# Reshaping an antibody interface with UPF0102 protein FMM68_12145

The target is UPF0102 protein FMM68_12145, from Clostridia.

Target sequence: MDTKQIGEFGERAAGKYLADKGYRIIRYNFRLKMGEVDIIAQKDSCIVFVEVKTRKNNLFGEPSEYVNRNKQMRIRKAAACYTDIINNDVRFDVIEVFYEQRGAEMAVKKINHIENAF

Starting antibody Fv, numbered sequentially along each chain: VH: QVQLVQSGAEVKKPGASVKVSCKASGYTFTSYNIHWVRQAPGQGLEWMGTINPKNGETNYAQKFQGRVSMTRDTSTSTVYMELSSLRYEDTAVYYCARLLVVPIPDNPEERKRSRDYWGQGTLVTVSS VL: QSVLTQPASVSGSPGQSITISCTGTSSDDIIPELLSWYQQHPGKAPKLMIYEASERPSGVSSRFSGSKSGNTASLTISGLQAEDEADYYCFSHTESGLYVFGGGTKLTVL

Structure prediction before any mutation:
């Protein structure tokens, strides 16, 4: 599986996780020229902008440590364009999706959801 | 069904103010911003500003800063646009609108129902 | 003058395809992914034809399509009909939470 297929698997898994936790999924892969967000979700009056990290194991680093300053800025720029002045609270989360691969299939092993990661 | 109904035509003198109302119905008033757009005779559309009806926050186009004031009354589901220090150039039709400017959820049924809504327009004539 | 530049007029014959462009003065003046197109007949409120660069609201003919490339958005009308004669405006969100209309394009059907 290539990096793109792994990323798409992780994003779908993160979206299902959020939906199961009562979030309404607004958009996947919200991309603008100045920035991008993997998932835009809402729970109550809070709009949550989510970065998804898809990993085979958890040997290295915490998710918040891997969202560098440039990536954070791009996410914030895209988030700013989303808000048509509906004054919802905003939150920036990281979701780690740990997977295992068995032949041609991928399965979710663990999900780690970090609220207010940045 | 969503409706935006505006107050009637106005004739004003230069230097006066005008306050146009826009009454919303058929949806949750506080869930969507209202935009104001004007069009002078024979001219293009001009975006004036936006009001958030939940908290009253506004953003105005630079051209109108200092002359425009947008307010709302949540008990009557009504927004207001007031333009002061009127000039002959302010003669225009003024529209309120619920514009489709926020990314729409991926859900196909929600996207099918997504659209903009415009008031009928209010002619404001500035004449001596 | 708008920061979104449109041709003042375009024309075509019935059955032909025409394209109307909308270009930001600089790449910072337009967010093409969120750009809308409006049609306006004389004496009427504008009607949304395209949102998010290429999406059609319910009830808009598939003869209308939108696209983007760089800081330019395009509205294409195929199978041109007499009732398509109208003014067309692009409309974009800017980075500052503000919005702007293009100057408008008068479409004439010959």
């Amino acid at each position: 599986m290539d990096t793109k297929q792994i990323g798409e698997f992780g994003e779908r898994a993160a979206g299902k996780y959020l939906a199961d936790k009562g979030y309404r999924i607004i958009r996947y892969n919200f991309r603008l020229k100045m920035g991008e967000v993997d998932i835009i979700a809402q729970k109550d009056s809070c709009i949550v902008f989510v970065e998804v990290k898809t990993r085979k194991n958890n040997l290295f680093g915490e998710p918040s440590e891997y969202v560098n300053r440039n990536k954070q800025m791009r996410i914030r720029k895209a988030a700013a364009c989303y808000t048509d002045i509906i004054n919802n609270d905003v939150r920036f989360d990281v979701i780690e999706v740990f997977y295992e691969q068995r032949g041609a299939e991928m399965a979710v092993k663990k999900i780690n959801h970090i609220e207010n990661a940045f | 069904q969503v409706q935006l109904v505006q107050s009637g035509a106005e004739v004003k003198k230069p230097g006066a103010s005008v306050k146009v109302s826009c009454k919303a119905s058929g949806y949750t008033f506080t869930s969507y911003n209202i935009h104001w757009v004007r069009q002078a005779p024979g001219q293009g559309l001009e975006w004036m500003g936006t009001i958030n009806p939940k908290n009253g926050e506004t953003n105005y186009a630079q051209k109108f800063q200092g002359r425009v004031s947008m307010t709302r009354d949540t008990s009557t589901s009504t927004v207001y646009m007031e333009l002061s220090s009127l000039r002959y150039e302010d003669t225009a039709v003024y529209y309120c609108a619920r514009l489709l400017v926020v990314p729409i959820p991926d859900n196909p049924e929600e996207r099918k129902r997504s659209r903009d809504y415009w008031g009928q327009g209010t002619l404001v004539t500035v004449s001596s | 003058q708008s920061v979104l530049t449109q041709p003042a007029s375009v024309s075509g014959s019935p059955g032909q395809s025409i394209t109307i462009s909308c270009t930001g003065t600089s790449s910072d003046d337009i967010i093409p992914e969120l750009l809308s197109w409006y049609q306006q007949h004389p004496g009427k409120a504008p009607k949304l034809m395209i949102y998010e660069a290429s999406e059609r609201p319910s009830g808009v003919s598939s003869r209308f399509s939108g696209s983007k490339s760089g800081n330019t958005a395009s509205l294409t009308i195929s199978g041109l009909q007499a009732e398509d004669e109208a003014d067309y405006y692009c409309f974009s969100h800017t980075e500052s939470g503000l919005y702007v209309f293009g100057g408008g394009t008068k479409l004439t059907v010959l």

Every structure here is a computed model of antibody and target, and every binding outcome is a prediction drawn from those models, not a measurement.

## The light-chain contacts and heavy CDR-H1

Round 1 combines heavy Y32→L, light E33→Y and light L34→A. Heavy Y32 has no consistent partner, both light residues rest against target L32, and light E33 also hydrogen-bonds to the backbone of target K33. With these substitutions, the predicted verdict for binding is severe impairment. The variant cannot be placed reliably on the target. Disturbed packing around target L32 is plausible, but no single substitution can be blamed. The starting design remains the template, the best design so far.

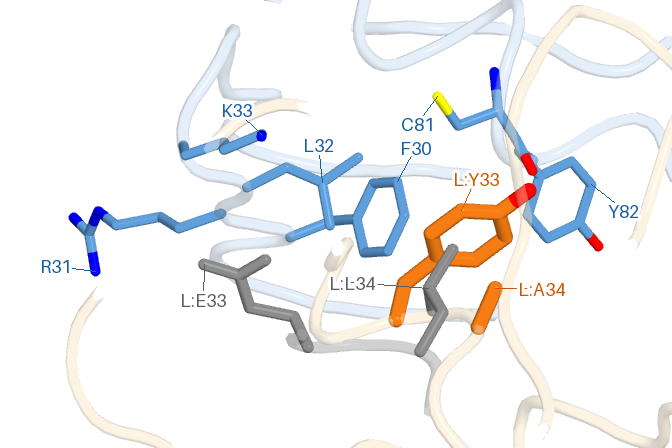
Light E33→Y and L34→A are overlaid on the template pose near target F30, L32 and K33, with old side chains gray, new ones orange and target residues blue. These views use one predicted model apiece and draw its polar contacts as dashes; the text counts only contacts that most of the models share.

Round 2 makes heavy N33→H, light E33→W and light H93→L. Heavy N33 hydrogen-bonds to the backbone of target D84, light E33 meets target L32 and K33, and light H93 lies against target C81. The variant is expected to lose affinity. Its placement is uncertain, so contacts cannot show which change matters.

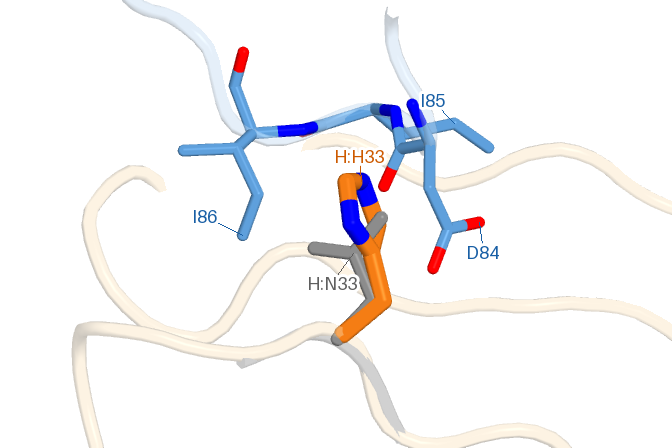
Heavy N33→H is overlaid on the template pose beside target D84, I85 and I86.

Round 3 tries light L34→R alone, replacing a leucine that touches target L32. The model estimates that this greatly diminishes binding. No dependable arrangement emerges, but a long, charged side chain probably suits this hydrophobic contact poorly.

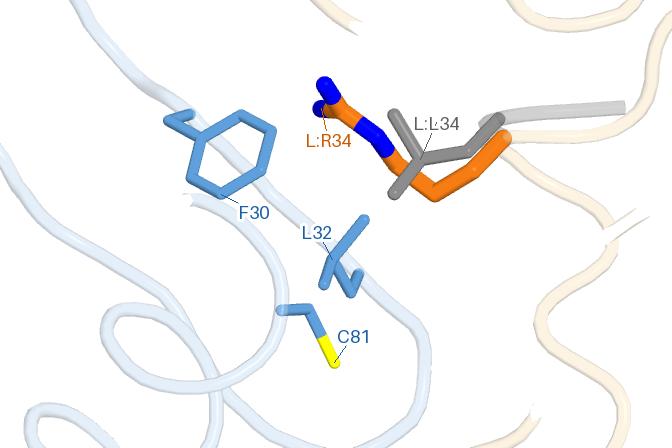
Light L34→R is overlaid on the template pose near target F30, L32 and C81.

Round 4 changes the same contact with target L32 through light L34→F. The computed verdict is again severe impairment, with no trustworthy pose. Phenylalanine is hydrophobic too, so the position seems to care about size and shape: a broad, flat ring may not fit where a branched leucine does.

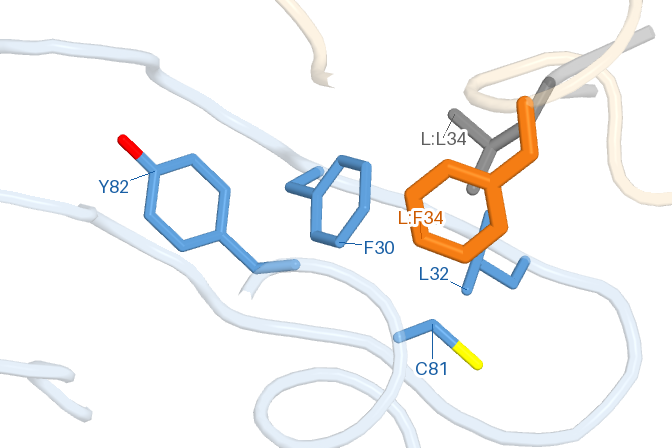
Light L34→F is overlaid on the template pose among target F30, L32, C81 and Y82.

Round 5 makes light E52→Q in CDR-L2, where the glutamate forms a salt bridge with target R27. The variant is predicted to lose much of its affinity, and its position on the target is unresolved. Glutamine keeps roughly the shape of glutamate while removing the charge, which suggests that the charge is what matters. The template is still the starting design.

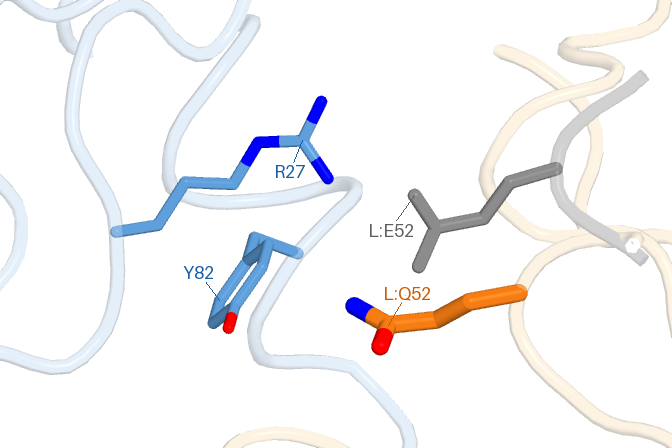
Light E52→Q is shown with target R27 and Y82.

## Heavy CDR-H3 along the target strand, and the light loops at target K33

Round 6 introduces heavy P105→S, replacing a proline that leans on target I26. The model estimates that this boosts binding, and the variant becomes the template. The serine hydrogen-bonds to the backbone of target I26. Elsewhere, heavy N33 gains a hydrogen bond to target D84 and light L34 reaches target C81, while light E95 loses its packing against target M34. An exposed strand backbone offers polar groups, which serine can probably use better than proline, a residue with no hydrogen-bond donor.

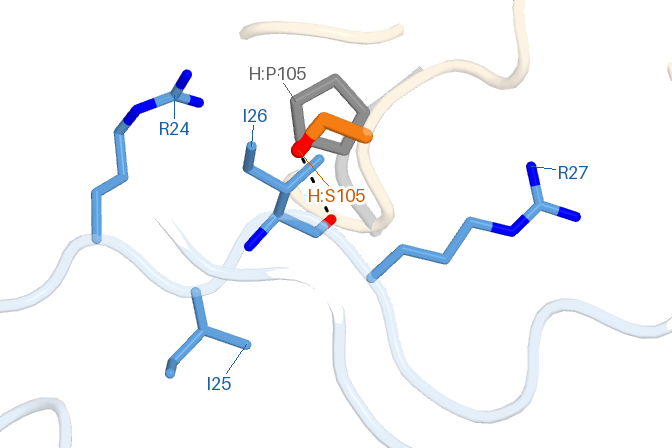
Heavy P105→S is shown beside target R24, I25, I26 and R27.

Round 7 tries heavy D106→S. The aspartate pairs backbone to backbone with target I26, lies against target R27 and hydrogen-bonds to the backbone of target Y28. If serine is introduced, the predicted verdict is essentially no change, so the template stays. The serine only grazes target R24 and I26, but heavy K54 now meets target N87 and heavy V102 meets target F30. These gains may offset the local losses.

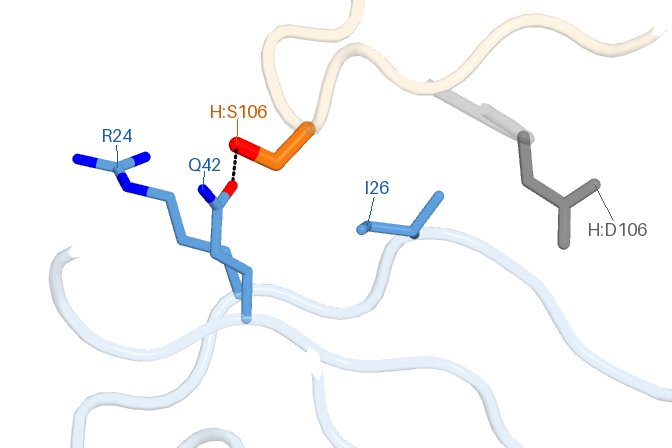
Heavy D106→S is shown near target R24, I26 and Q42, with the template overlaid on the variant's pose.

Round 8 combines heavy E110→W, light D29→Y and light E95→W. In the template, heavy E110 forms a salt bridge with target R24, light E95 forms one with target K33, and light D29 just brushes that lysine. The variant is expected to lose affinity sharply and is dropped. Only light W95 finds lasting partners, target L32, K77 and C81. Heavy N33 and V101 lose packing against target D84, as does light I31 against target M34. The new aromatic contact apparently cannot repay the lost charge pairing and packing, though the individual effects are not separable.

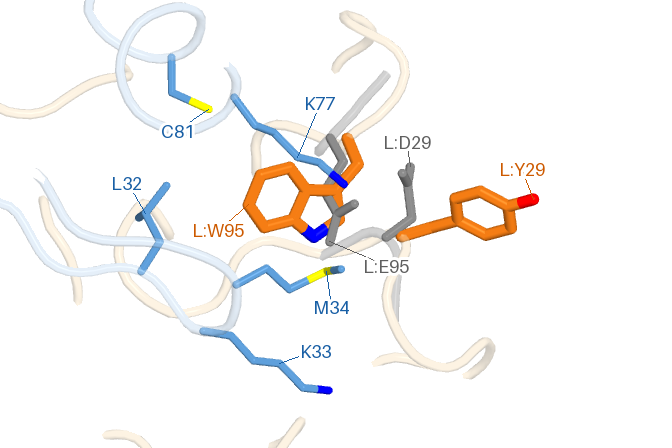
Light E95→W and D29→Y are shown with target L32, K33, M34, K77 and C81.

Round 9 makes light D29→E, lengthening the acid at the fringe of target K33. The model estimates that binding hardly changes, and the template stands. The glutamate still only skims the lysine, as one might expect of a conservative change at the rim. Heavy V101 gains packing against target I85 and heavy D106 a salt bridge with target R27, without evident benefit.

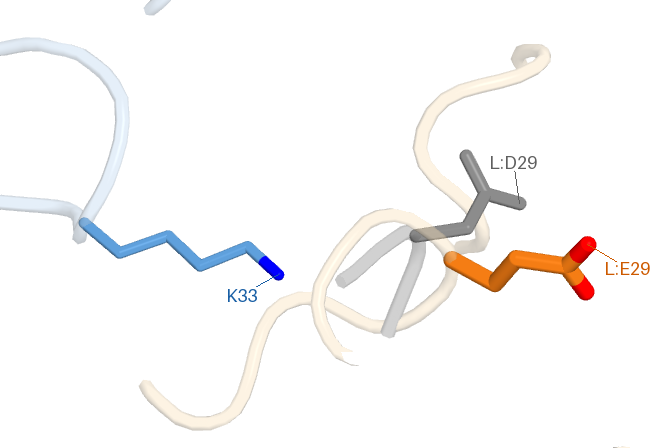
Light D29→E is shown beside target K33.

## The loops around the target helix

Round 10 places heavy V102→Q where valine touches target D84 and I85. With glutamine there, the modelled verdict is little change, and valine is retained. The glutamine lies against target Y82 and I85, perhaps trading one contact for a comparable one.

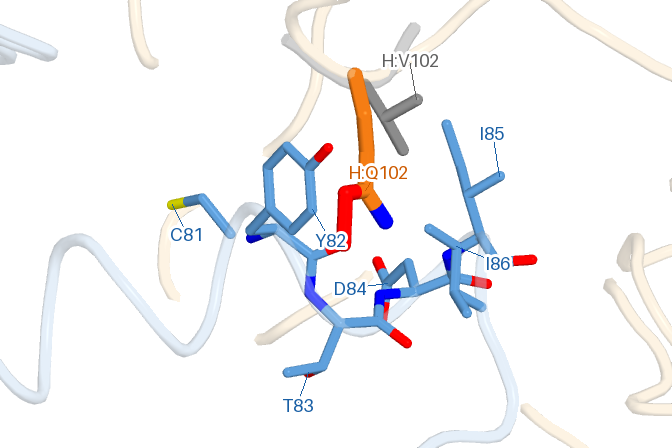
Heavy V102→Q is shown with target C81 through I86.

Round 11 makes heavy P103→A, removing a ring that sits against target F30 and Y82. The variant is predicted to gain affinity and becomes the template, with heavy S105 retained. The alanine backbone hydrogen-bonds to target R27. Farther away, heavy T30, S31 and N33 gain hydrogen bonds to target N87, while heavy N33 and V101 give up packing against target D84. Releasing proline's constraint on the backbone may let the heavy chain settle differently, bringing CDR-H1 onto the target loop.

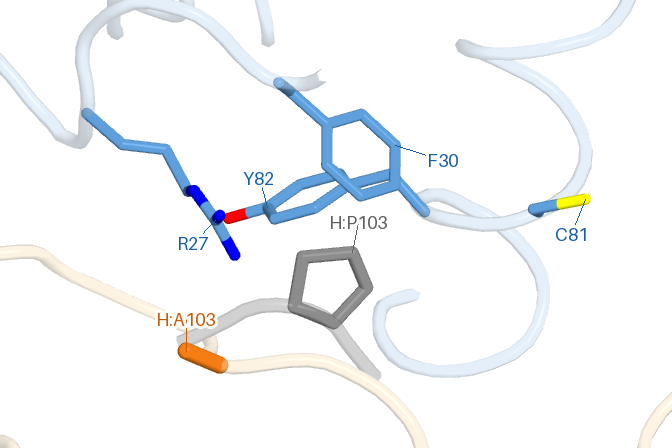
Heavy P103→A is shown with target R27, F30, C81 and Y82.

Round 12 combines heavy Y32→R, heavy I104→L and light L34→N. In this template, heavy Y32 rests on target I85, and light L34 on target L32 and C81. Heavy I104 touches target I85 and I86 while its backbone hydrogen-bonds to target Y82. The model estimates greatly diminished binding, so none is carried forward. Heavy R32 hydrogen-bonds to the backbone of target I85, heavy L104 keeps its backbone bond and contacts target Y82 and I85, and light N34 scarcely reaches the leucine's former partners. Exchanging hydrophobic packing for polar side chains is a likely cost.

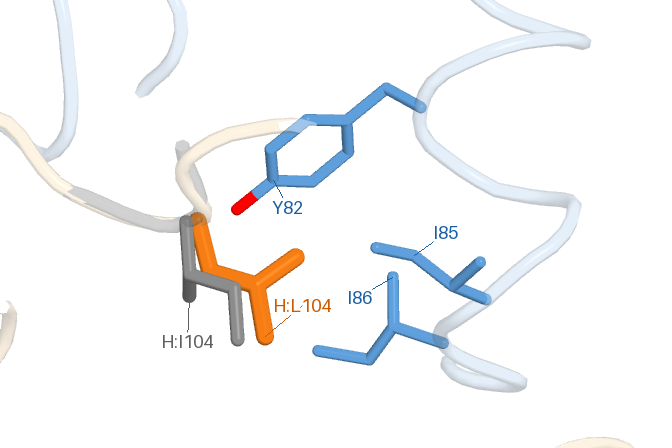
Heavy I104→L is shown with target Y82, I85 and I86.

Round 13 isolates heavy I104→L, at the same contact with target Y82, I85 and I86. If it is introduced alone, the predicted verdict is no appreciable change, and the template stays. Leucine again keeps the backbone bond and packs against target Y82 and I85. This points to heavy Y32→R, light L34→N or both as the probable trouble in round 12.

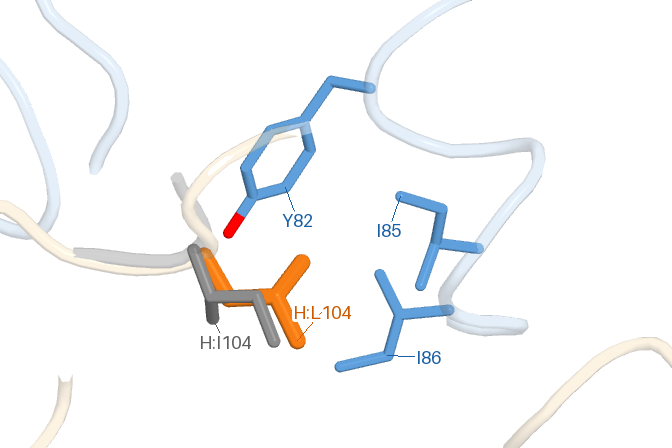
Heavy I104→L alone is shown against target Y82, I85 and I86.

Round 14 combines heavy L99→F, heavy I104→L and light H93→L. Heavy L99 grazes target I85, heavy I104 meets target Y82, I85 and I86, and light H93 now hydrogen-bonds to target D84. The variant is expected to gain affinity and becomes the template. Heavy F99 still makes only glancing contact, heavy L104 keeps its backbone bond and lies against target Y82, I85 and I86, and light L93 settles against target C81. Better hydrophobic coverage of the helix may explain the gain, but no substitution earns sole credit. Light H93→L also appears in round 2, so a losing combination need not condemn each member.

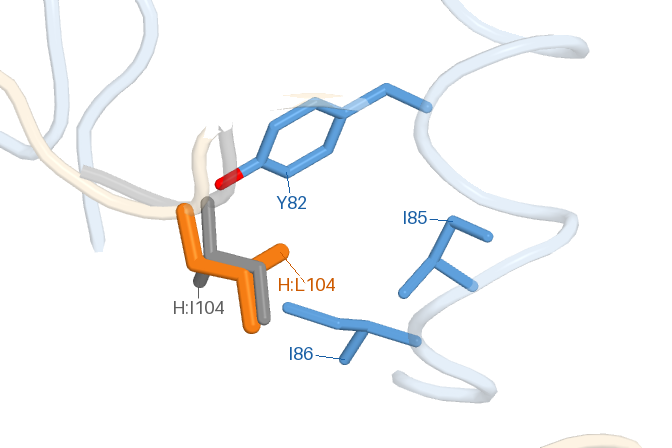
Heavy I104→L in the combined variant is shown with target Y82, I85 and I86.

## The whole interface

The round 14 design is the best overall, with far better predicted binding than the start. It carries heavy L99→F, P103→A, I104→L and P105→S, plus light H93→L.

Final sequences: VH: QVQLVQSGAEVKKPGASVKVSCKASGYTFTSYNIHWVRQAPGQGLEWMGTINPKNGETNYAQKFQGRVSMTRDTSTSTVYMELSSLRYEDTAVYYCARFLVVALSDNPEERKRSRDYWGQGTLVTVSS VL: QSVLTQPASVSGSPGQSITISCTGTSSDDIIPELLSWYQQHPGKAPKLMIYEASERPSGVSSRFSGSKSGNTASLTISGLQAEDEADYYCFSLTESGLYVFGGGTKLTVL

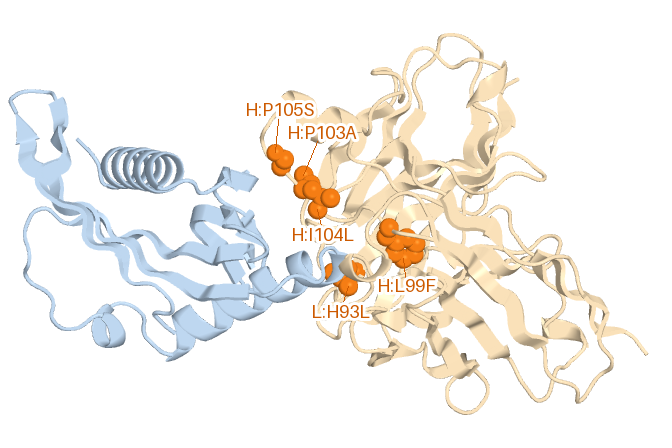
The final complex shows the target in pale blue and the antibody in pale orange, with side chains that differ from the start as orange spheres.

The predictions favor well-fitted hydrophobic side chains at the center. Light I31, L34 and L93 together cover target F30, L32, M34 and C81, while heavy Y32, V101, V102 and L104 cover target Y82, I85 and I86. Around them, acidic light E52, light E95 and heavy E110 pair with target R27, K33 and R24, respectively. Heavy T30, S31, N33 and N52 hydrogen-bond to target N87, and heavy K54 pairs with target D89.

The models also prefer alanine at heavy 103 and serine at heavy 105 to proline, and tolerate the alternatives tried at heavy 102, heavy 104 and heavy 106. They argue most clearly against neutralizing light E52 or putting a charged or aromatic side chain at light 34. With less certainty, since the substitutions come together, they also discourage trading the outer acids for bulky aromatics.